# Minibinder variants against a bacterial CENP-V/GFA domain-containing protein

Target sequence: MSQYQGSCFCGTVQFQVSGAPEAMGYCHCDSCRRWSAGPVNAFSLWLPDRLEILSGADQIGEFHLTEQSYRKWCKQCGGHVFTDHPALGLVDVYVANLPDLKFEPAVHVHYQESVLPIRDGLPKMKDVPAEMGGSGETLPE

Starting binder sequence: GKERMKRRLRELLDELDDEVDEVFGELLRQVPPGLEYVEFMFSPIKVKVAIRRVIRALREEVDRMQ

Backbone model:
């Protein structure tokens, strides 16, 4: 089973993921954009038991505005590391923190909230796939 | 004995975990790229999450066996 090492920006929080992500893609929602301070968030979603914290767990801060997303960062550097989605049973491990994972996105979600059109030929979901509780509708690039 | 049974139960749980990933990985590799791939990728997540929650609970129960 493949393993990928990751860390926060300063290296205090060290972790690894095993196997393959359940999904990779882009989230355009306002919450992800504001939390990440960027025009889009590139995500990799993992089953939680595929993520192991190797060191620095006591340095992880947490915030949630809603019960849907628990955002986590390193208290030393402020670098974001994970967002837990308990109702989905998945954790977002930011792809920038996994330098050896090949980023192979399959989908854009919450594209109706996009501020940066990306014409890459991938499906542009208005919100999320129906299997995740969304409309299942797509939008043009 | 008990230690042999605990080791066997852990092995079976690991095998179940691997088999689920292998089956869905094989199916996904045959789906063409695009919207159908996205829909199939997300379809099994609820089942995988449910299975993983049960596997975790069983591992914890095995660890508590004396």
């Amino acid at each position: 089973m493949s393993q990928y090492q990751g860390s926060c920006f300063c290296g205090t929080v060290q972790f690894q993921v095993s196997g393959a992500p359940e999904a990779m893609g882009y989230c355009h929602c306002d919450s992800c954009r504001r939390w990440s301070a960027g025009p889009v968030n590139a995500f990799s979603l993992w089953l939680p038991d595929r993520l192991e914290i190797l060191s620095g767990a006591d340095q992880i801060g947490e915030f949630h505005l809603t019960e849907q997303s628990y955002r986590k960062w390193c208290k030393q550097c402020g670098g974001h590391v994970f967002t837990d989605h308990p109702a989905l049973g998945l954790v977002d491990v930011y792809v920038a923190n996994l330098p050896d994972l090949k980023f192979e996105p399959a989908v854009h979600v919450h594209y109706q909230e996009s501020v940066l059109p990306i014409r890459d030929g991938l499906p542009k979901m208005k919100d999320v796939p129906a299997e995740m509780g969304g409309s299942g509708e797509t939008l043009p690039e | 004995g008990k230690e042999r049974m605990k080791r066997r139960l852990r092995e079976l749980l690991d095998e179940l975990d691997d088999e689920v990933d292998e089956v869905f990985g094989e199916l996904l590799r045959q789906v063409p790229p695009g919207l159908e791939y996205v829909e199939f990728m997300f379809s099994p997540i609820k089942v995988k999450v449910a299975i993983r929650r049960v596997i975790r609970a069983l591992r914890e129960e095995v660890d508590r066996m004396q």

## The site

The 66-residue binder meets the CENP-V/GFA domain-containing protein mainly through helix 2. Near the start of that helix, binder L35, Y37 and V38 cover a largely nonpolar patch formed by target A106, V107, P123, M125 and T138. Binder M41, F42, I45 and V49 continue across target E22, A23, P129, M132, L90 and G89. Charged residues border this surface: binder K48 pairs with target E22, binder R52 with target D49, and binder D17 and D21, on helix 1, with target R50.

All structures and changes in binding described here are computational predictions, not experimental observations. Each variant is built on and compared with the current lead, which at first is the starting design.

## The nonpolar face and backbone of helix 2

M41S lowers predicted affinity. The methionine lies against target E22 and A23, whereas the serine variant cannot be placed on the target with confidence. A short, polar side chain probably leaves that surface uncovered.

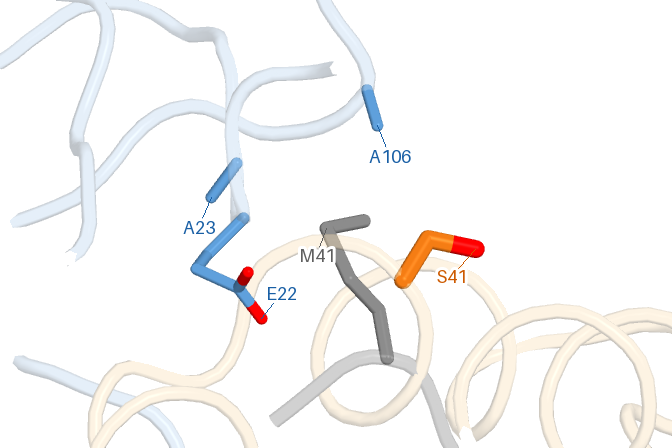
M41S laid onto the earlier design's pose, with the old side chain in gray, the new one in orange and target E22, A23 and A106 in blue. Throughout, dashed lines are the polar contacts of just the one model drawn; some don't hold up in repeat predictions, and the text doesn't count them.

The I45W variant is expected to be a weaker binder. Isoleucine rests on target L90 in the middle of the interface, and with tryptophan there is no reliable bound arrangement. The large, rigid ring may not fit the space.

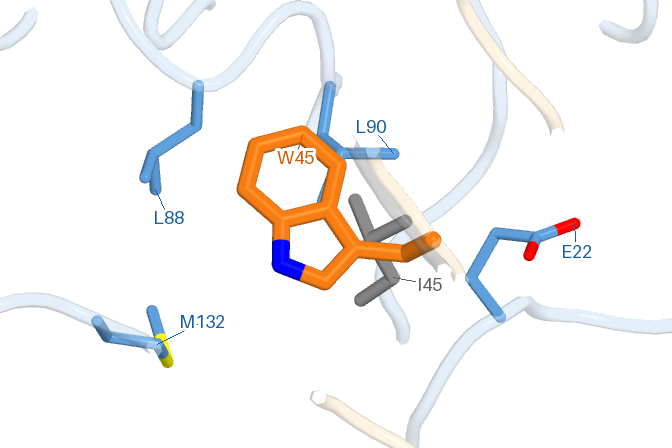
I45W with target E22, L88, L90 and M132.

For L35Y, the predicted effect is negative. Leucine nestles among target P123, M125 and T138, while the tyrosine variant's placement is uncertain. This patch seems to suit a compact aliphatic group better than a longer ring with a polar tip.

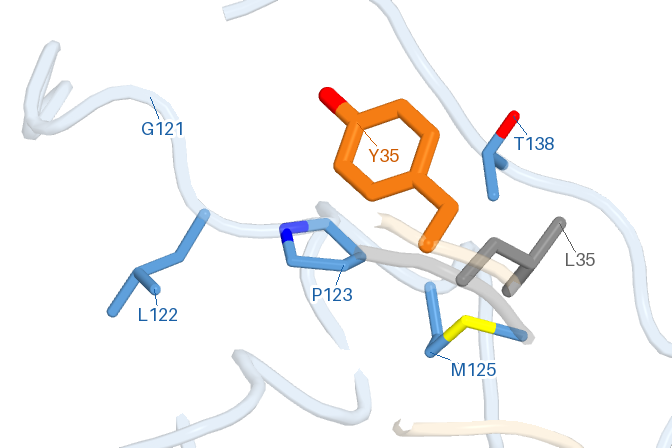
L35Y with target G121, L122, P123, M125 and T138.

F42Y makes the design less likely to bind, by the model. Phenylalanine contacts target A23, P129 and M132, and the variant yields no dependable complex. Tyrosine adds only a hydroxyl, which may be crowded or lack a hydrogen-bond partner among these nonpolar neighbors.

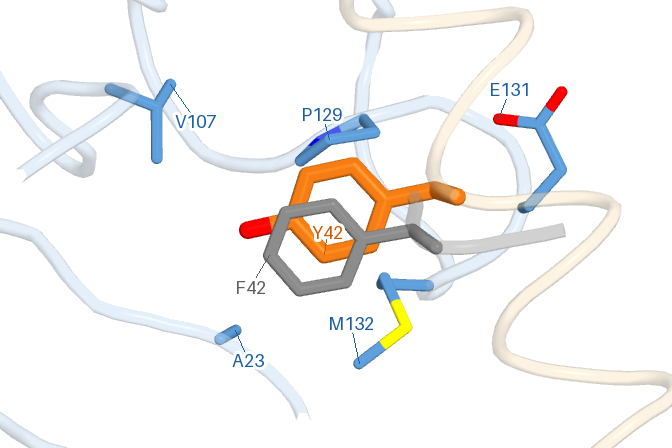
F42Y with target A23, V107, P129, E131 and M132.

With P44A, predicted affinity rises sharply. Neither residue holds a steady contact with the target. Nearby, binder K48 now lies against target E22, while binder M41 loses its contact with E22 and binder F42 its contact with target A23. These shifts do not readily explain so large a gain. A likelier cause is the backbone: proline lacks the amide hydrogen needed within a helix, whereas alanine favors helical geometry. The P44A variant becomes the current lead.

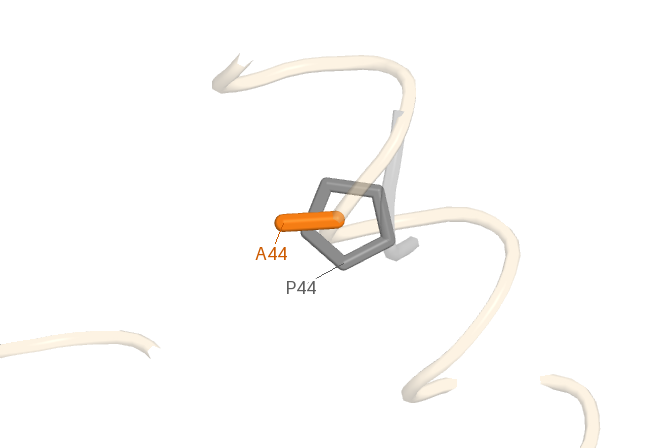
P44A, with no target residue close enough to be drawn.

## The edge near target P123 and E131

G34V gives a much lower predicted affinity. The glycine, in the loop just before helix 2, grazes target P123. Valine keeps no steady contact, and binder Y37 loses its hold on target A106. The loop may need a backbone conformation that a branched residue adopts poorly.

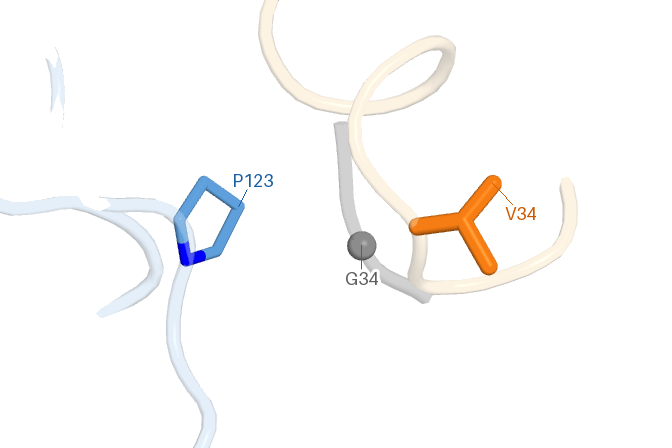
G34V with target P123.

E39R leaves predicted affinity about the same. The glutamate, on helix 2, only brushes target E131, while arginine lies against it and forms a salt bridge. Exposure to water may make that pairing worth little, and the substitution is not kept.

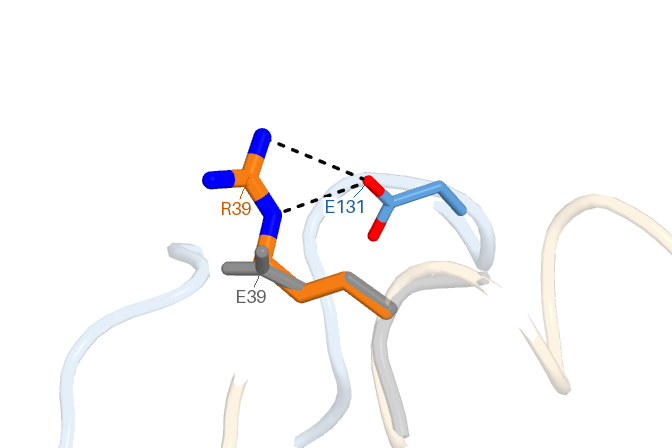
E39R with target E131.

The G34M variant is far less likely to bind, by the model. Glycine's faint contact with target P123 disappears, and methionine finds no lasting partner. Since a flexible, unbranched side chain also fares badly, the loop probably depends on glycine's small size or backbone freedom.

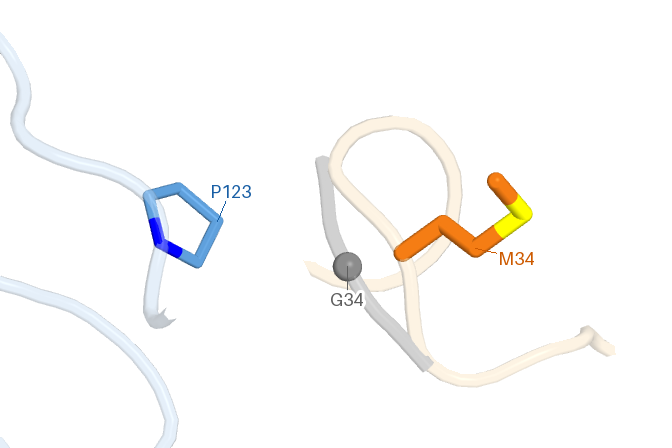
G34M with target P123.

The predicted effect of K46R is roughly neutral. Lysine at this helix 2 position contacts target E131 and hydrogen-bonds to its backbone. Arginine does both and also reaches target M132. Either long, positive side chain appears adequate, and the current lead retains lysine.

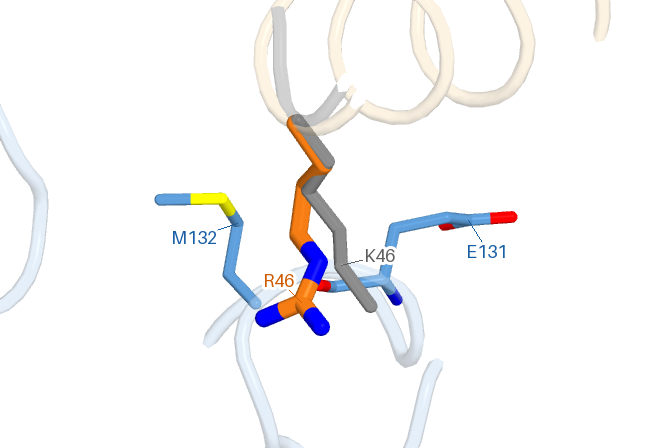
K46R with target E131 and M132.

S43R makes little difference to predicted affinity. The serine, on helix 2, hardly reaches target E131, whereas arginine adds close contact and a salt bridge. As at binder position 39, the cost of ordering and desolvating a long side chain may cancel the attraction. Serine stays.

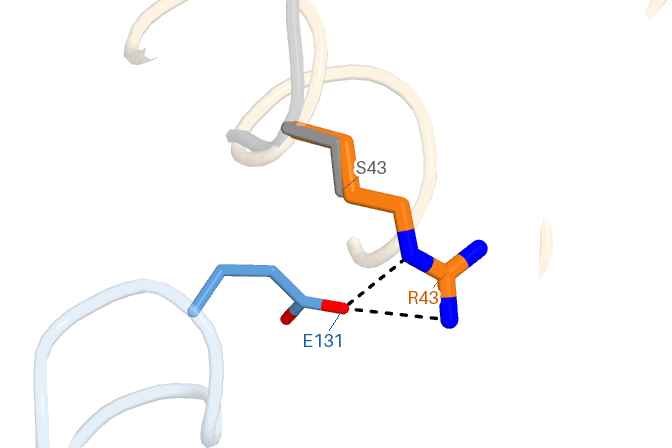
S43R with target E131.

## The center around target E22 and L90

Predicted affinity falls steeply with K48Y. Lysine extends from helix 2 along target E22 and forms a salt bridge with it, but the tyrosine variant has no trustworthy docked structure. Losing the charge, adding a bulky ring, or both could be responsible.

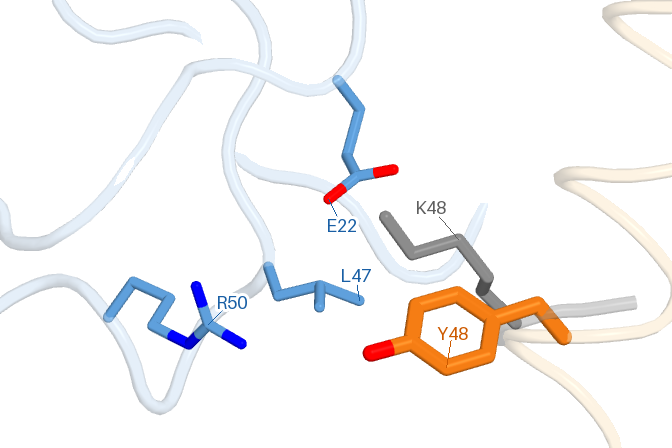
K48Y with target E22, L47 and R50.

I45R is expected to make a much weaker binder. In the current lead, isoleucine touches target E22 and L90, and arginine still touches both. Binder F42 and R52 gain contacts, but binder K48 no longer lies against target E22, and binder V49 loses target G89. A long, charged group beside L90 probably suits the surface poorly and unsettles its neighbors.

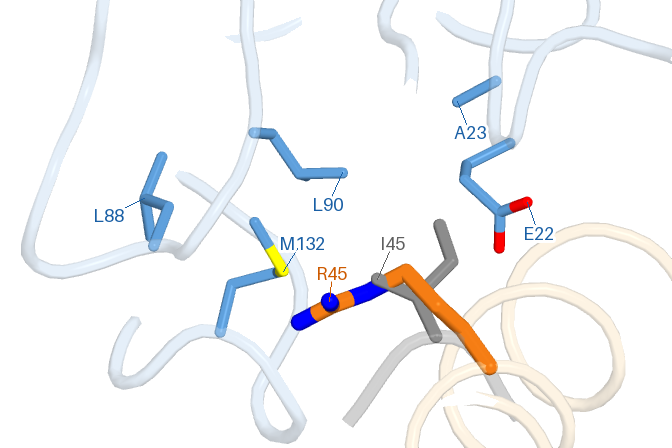
I45R with target E22, A23, L88, L90 and M132.

I45Y has a negative predicted effect. Tyrosine keeps the contact with target L90, exchanges E22 for M132 and hydrogen-bonds to the backbone of target L88. Binder F42 regains target A23, but binder V49 loses target G89, and binder R53 loses its hydrogen bond to the backbone of target P86. Together with tryptophan and arginine, this suggests that larger residues here disturb the seating of the helix.

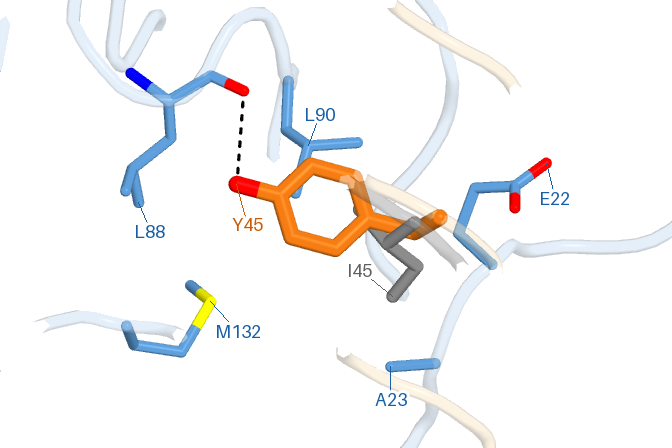
I45Y with target E22, A23, L88, L90 and M132.

## The region around target L47, R50 and G89

Predicted affinity is essentially unchanged by D18E. The aspartate, on helix 1, makes only glancing contact with target M1 and R50, and glutamate makes none that persists. The charge is preserved at what looks like a peripheral position, and the substitution is not carried forward.

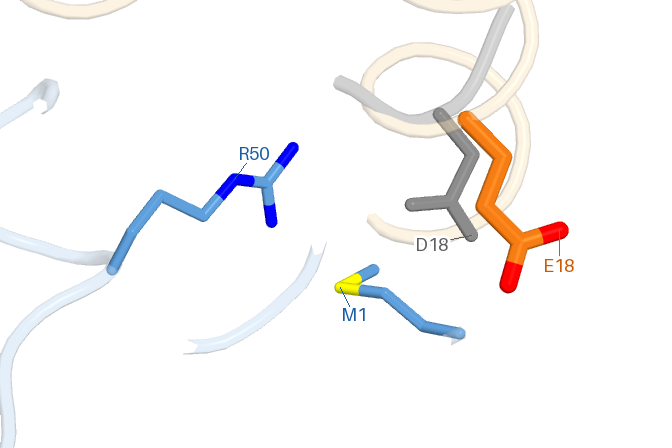
D18E with target M1 and R50.

With V49D in the binder, predicted affinity is far lower. Valine on helix 2 sits against target G89 and L90, while aspartate engages neither. Binder M41 gains target A106, but binder I45, K48 and R53 lose contacts with target L90, E22 and P86, respectively. A carboxylate is costly to bury against a nonpolar surface, which may shift this whole stretch of helix.

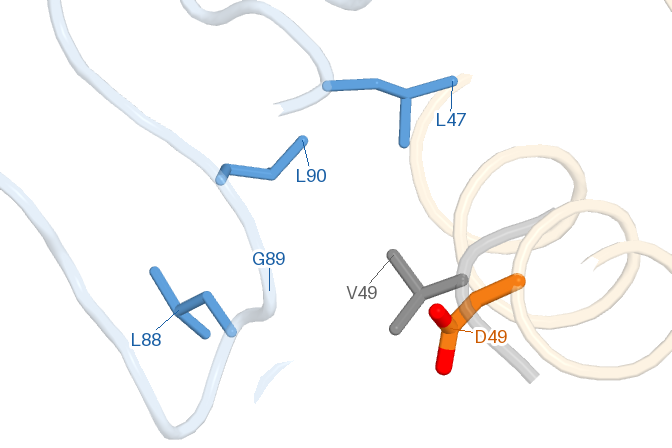
Binder V49D with target L47, L88, G89 and L90.

## The charged margins at target E131 and D49

The S43K variant is about as likely to bind as the current lead, by the model. Lysine turns serine's marginal contact with target E131 into a closer one, without a salt bridge. Like arginine here, it seems to add little at an exposed edge, and it is not kept.

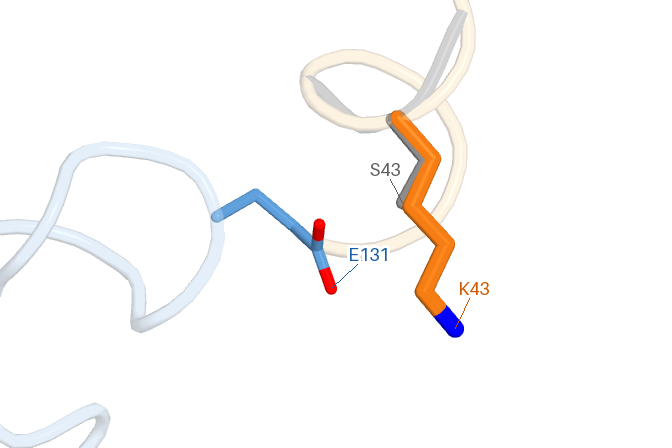
S43K with target E131.

R52H raises predicted affinity. Arginine on helix 2 rests on target L47 and forms a salt bridge with target D49, but it also lies close to the positive target R50. Histidine keeps only the L47 contact. Being shorter and mostly neutral, it may relieve enough repulsion to outweigh the lost salt bridge. The substitution is carried forward.

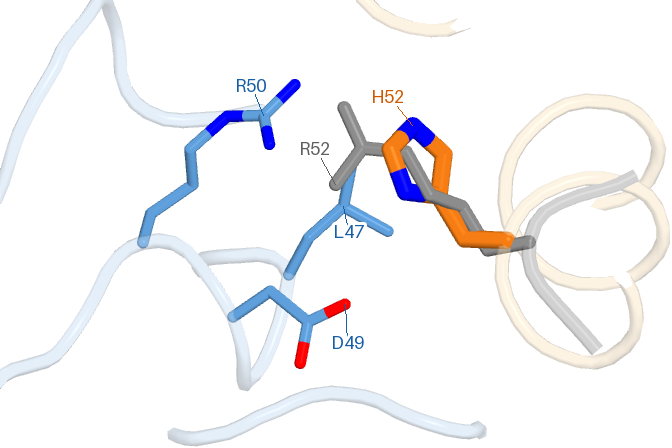
R52H with target L47, D49 and R50.

## The whole interface

The best design overall is P44A/R52H. Its complex is modelled with confidence, and it is expected to be a much stronger binder than the starting design.

Final binder sequence: GKERMKRRLRELLDELDDEVDEVFGELLRQVPPGLEYVEFMFSAIKVKVAIHRVIRALREEVDRMQ

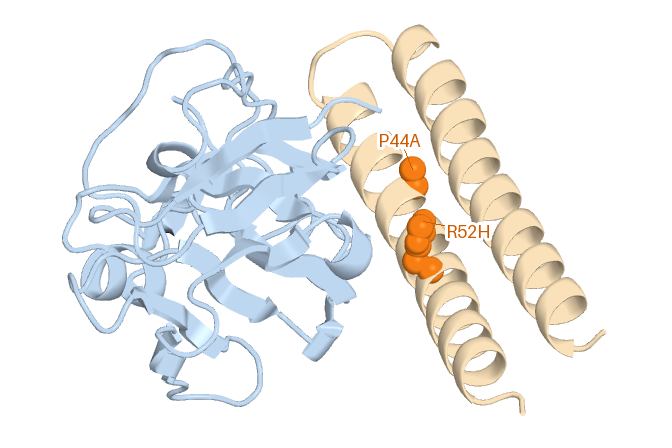
The final complex, with the target in pale blue, the binder in pale orange and the side chains changed by P44A/R52H as orange spheres.

The predictions favor a helix that presents a closely fitted nonpolar face to this target. Binder L35 and V38 supply aliphatic side chains around target P123, M41 reaches target A23, and F42 sets an unsubstituted ring against target V107, P129 and M132. Compact, branched I45 and V49 cover target L90. Glycine at binder position 34 and alanine at 44 are preferred, probably for their effects on the backbone.

Around that face, the predictions favor lysine over tyrosine at binder position 48, beside target E22, and histidine over arginine at 52, on target L47. The final model also has salt bridges from binder D17 and D21 to target R50 and from binder R59 to target D49, plus hydrogen bonds from binder R53 to the backbone of target P86 and A87, though no variant tests those binder positions. Lysine and arginine serve about equally at binder position 46, and extra positive charge near target E131 brings no clear predicted gain.

In the binder, the predictions argue against proline within helix 2, replacing G34, larger side chains at 35 or 45, serine at 41, a hydroxyl on the ring at 42, and charged residues facing target L90.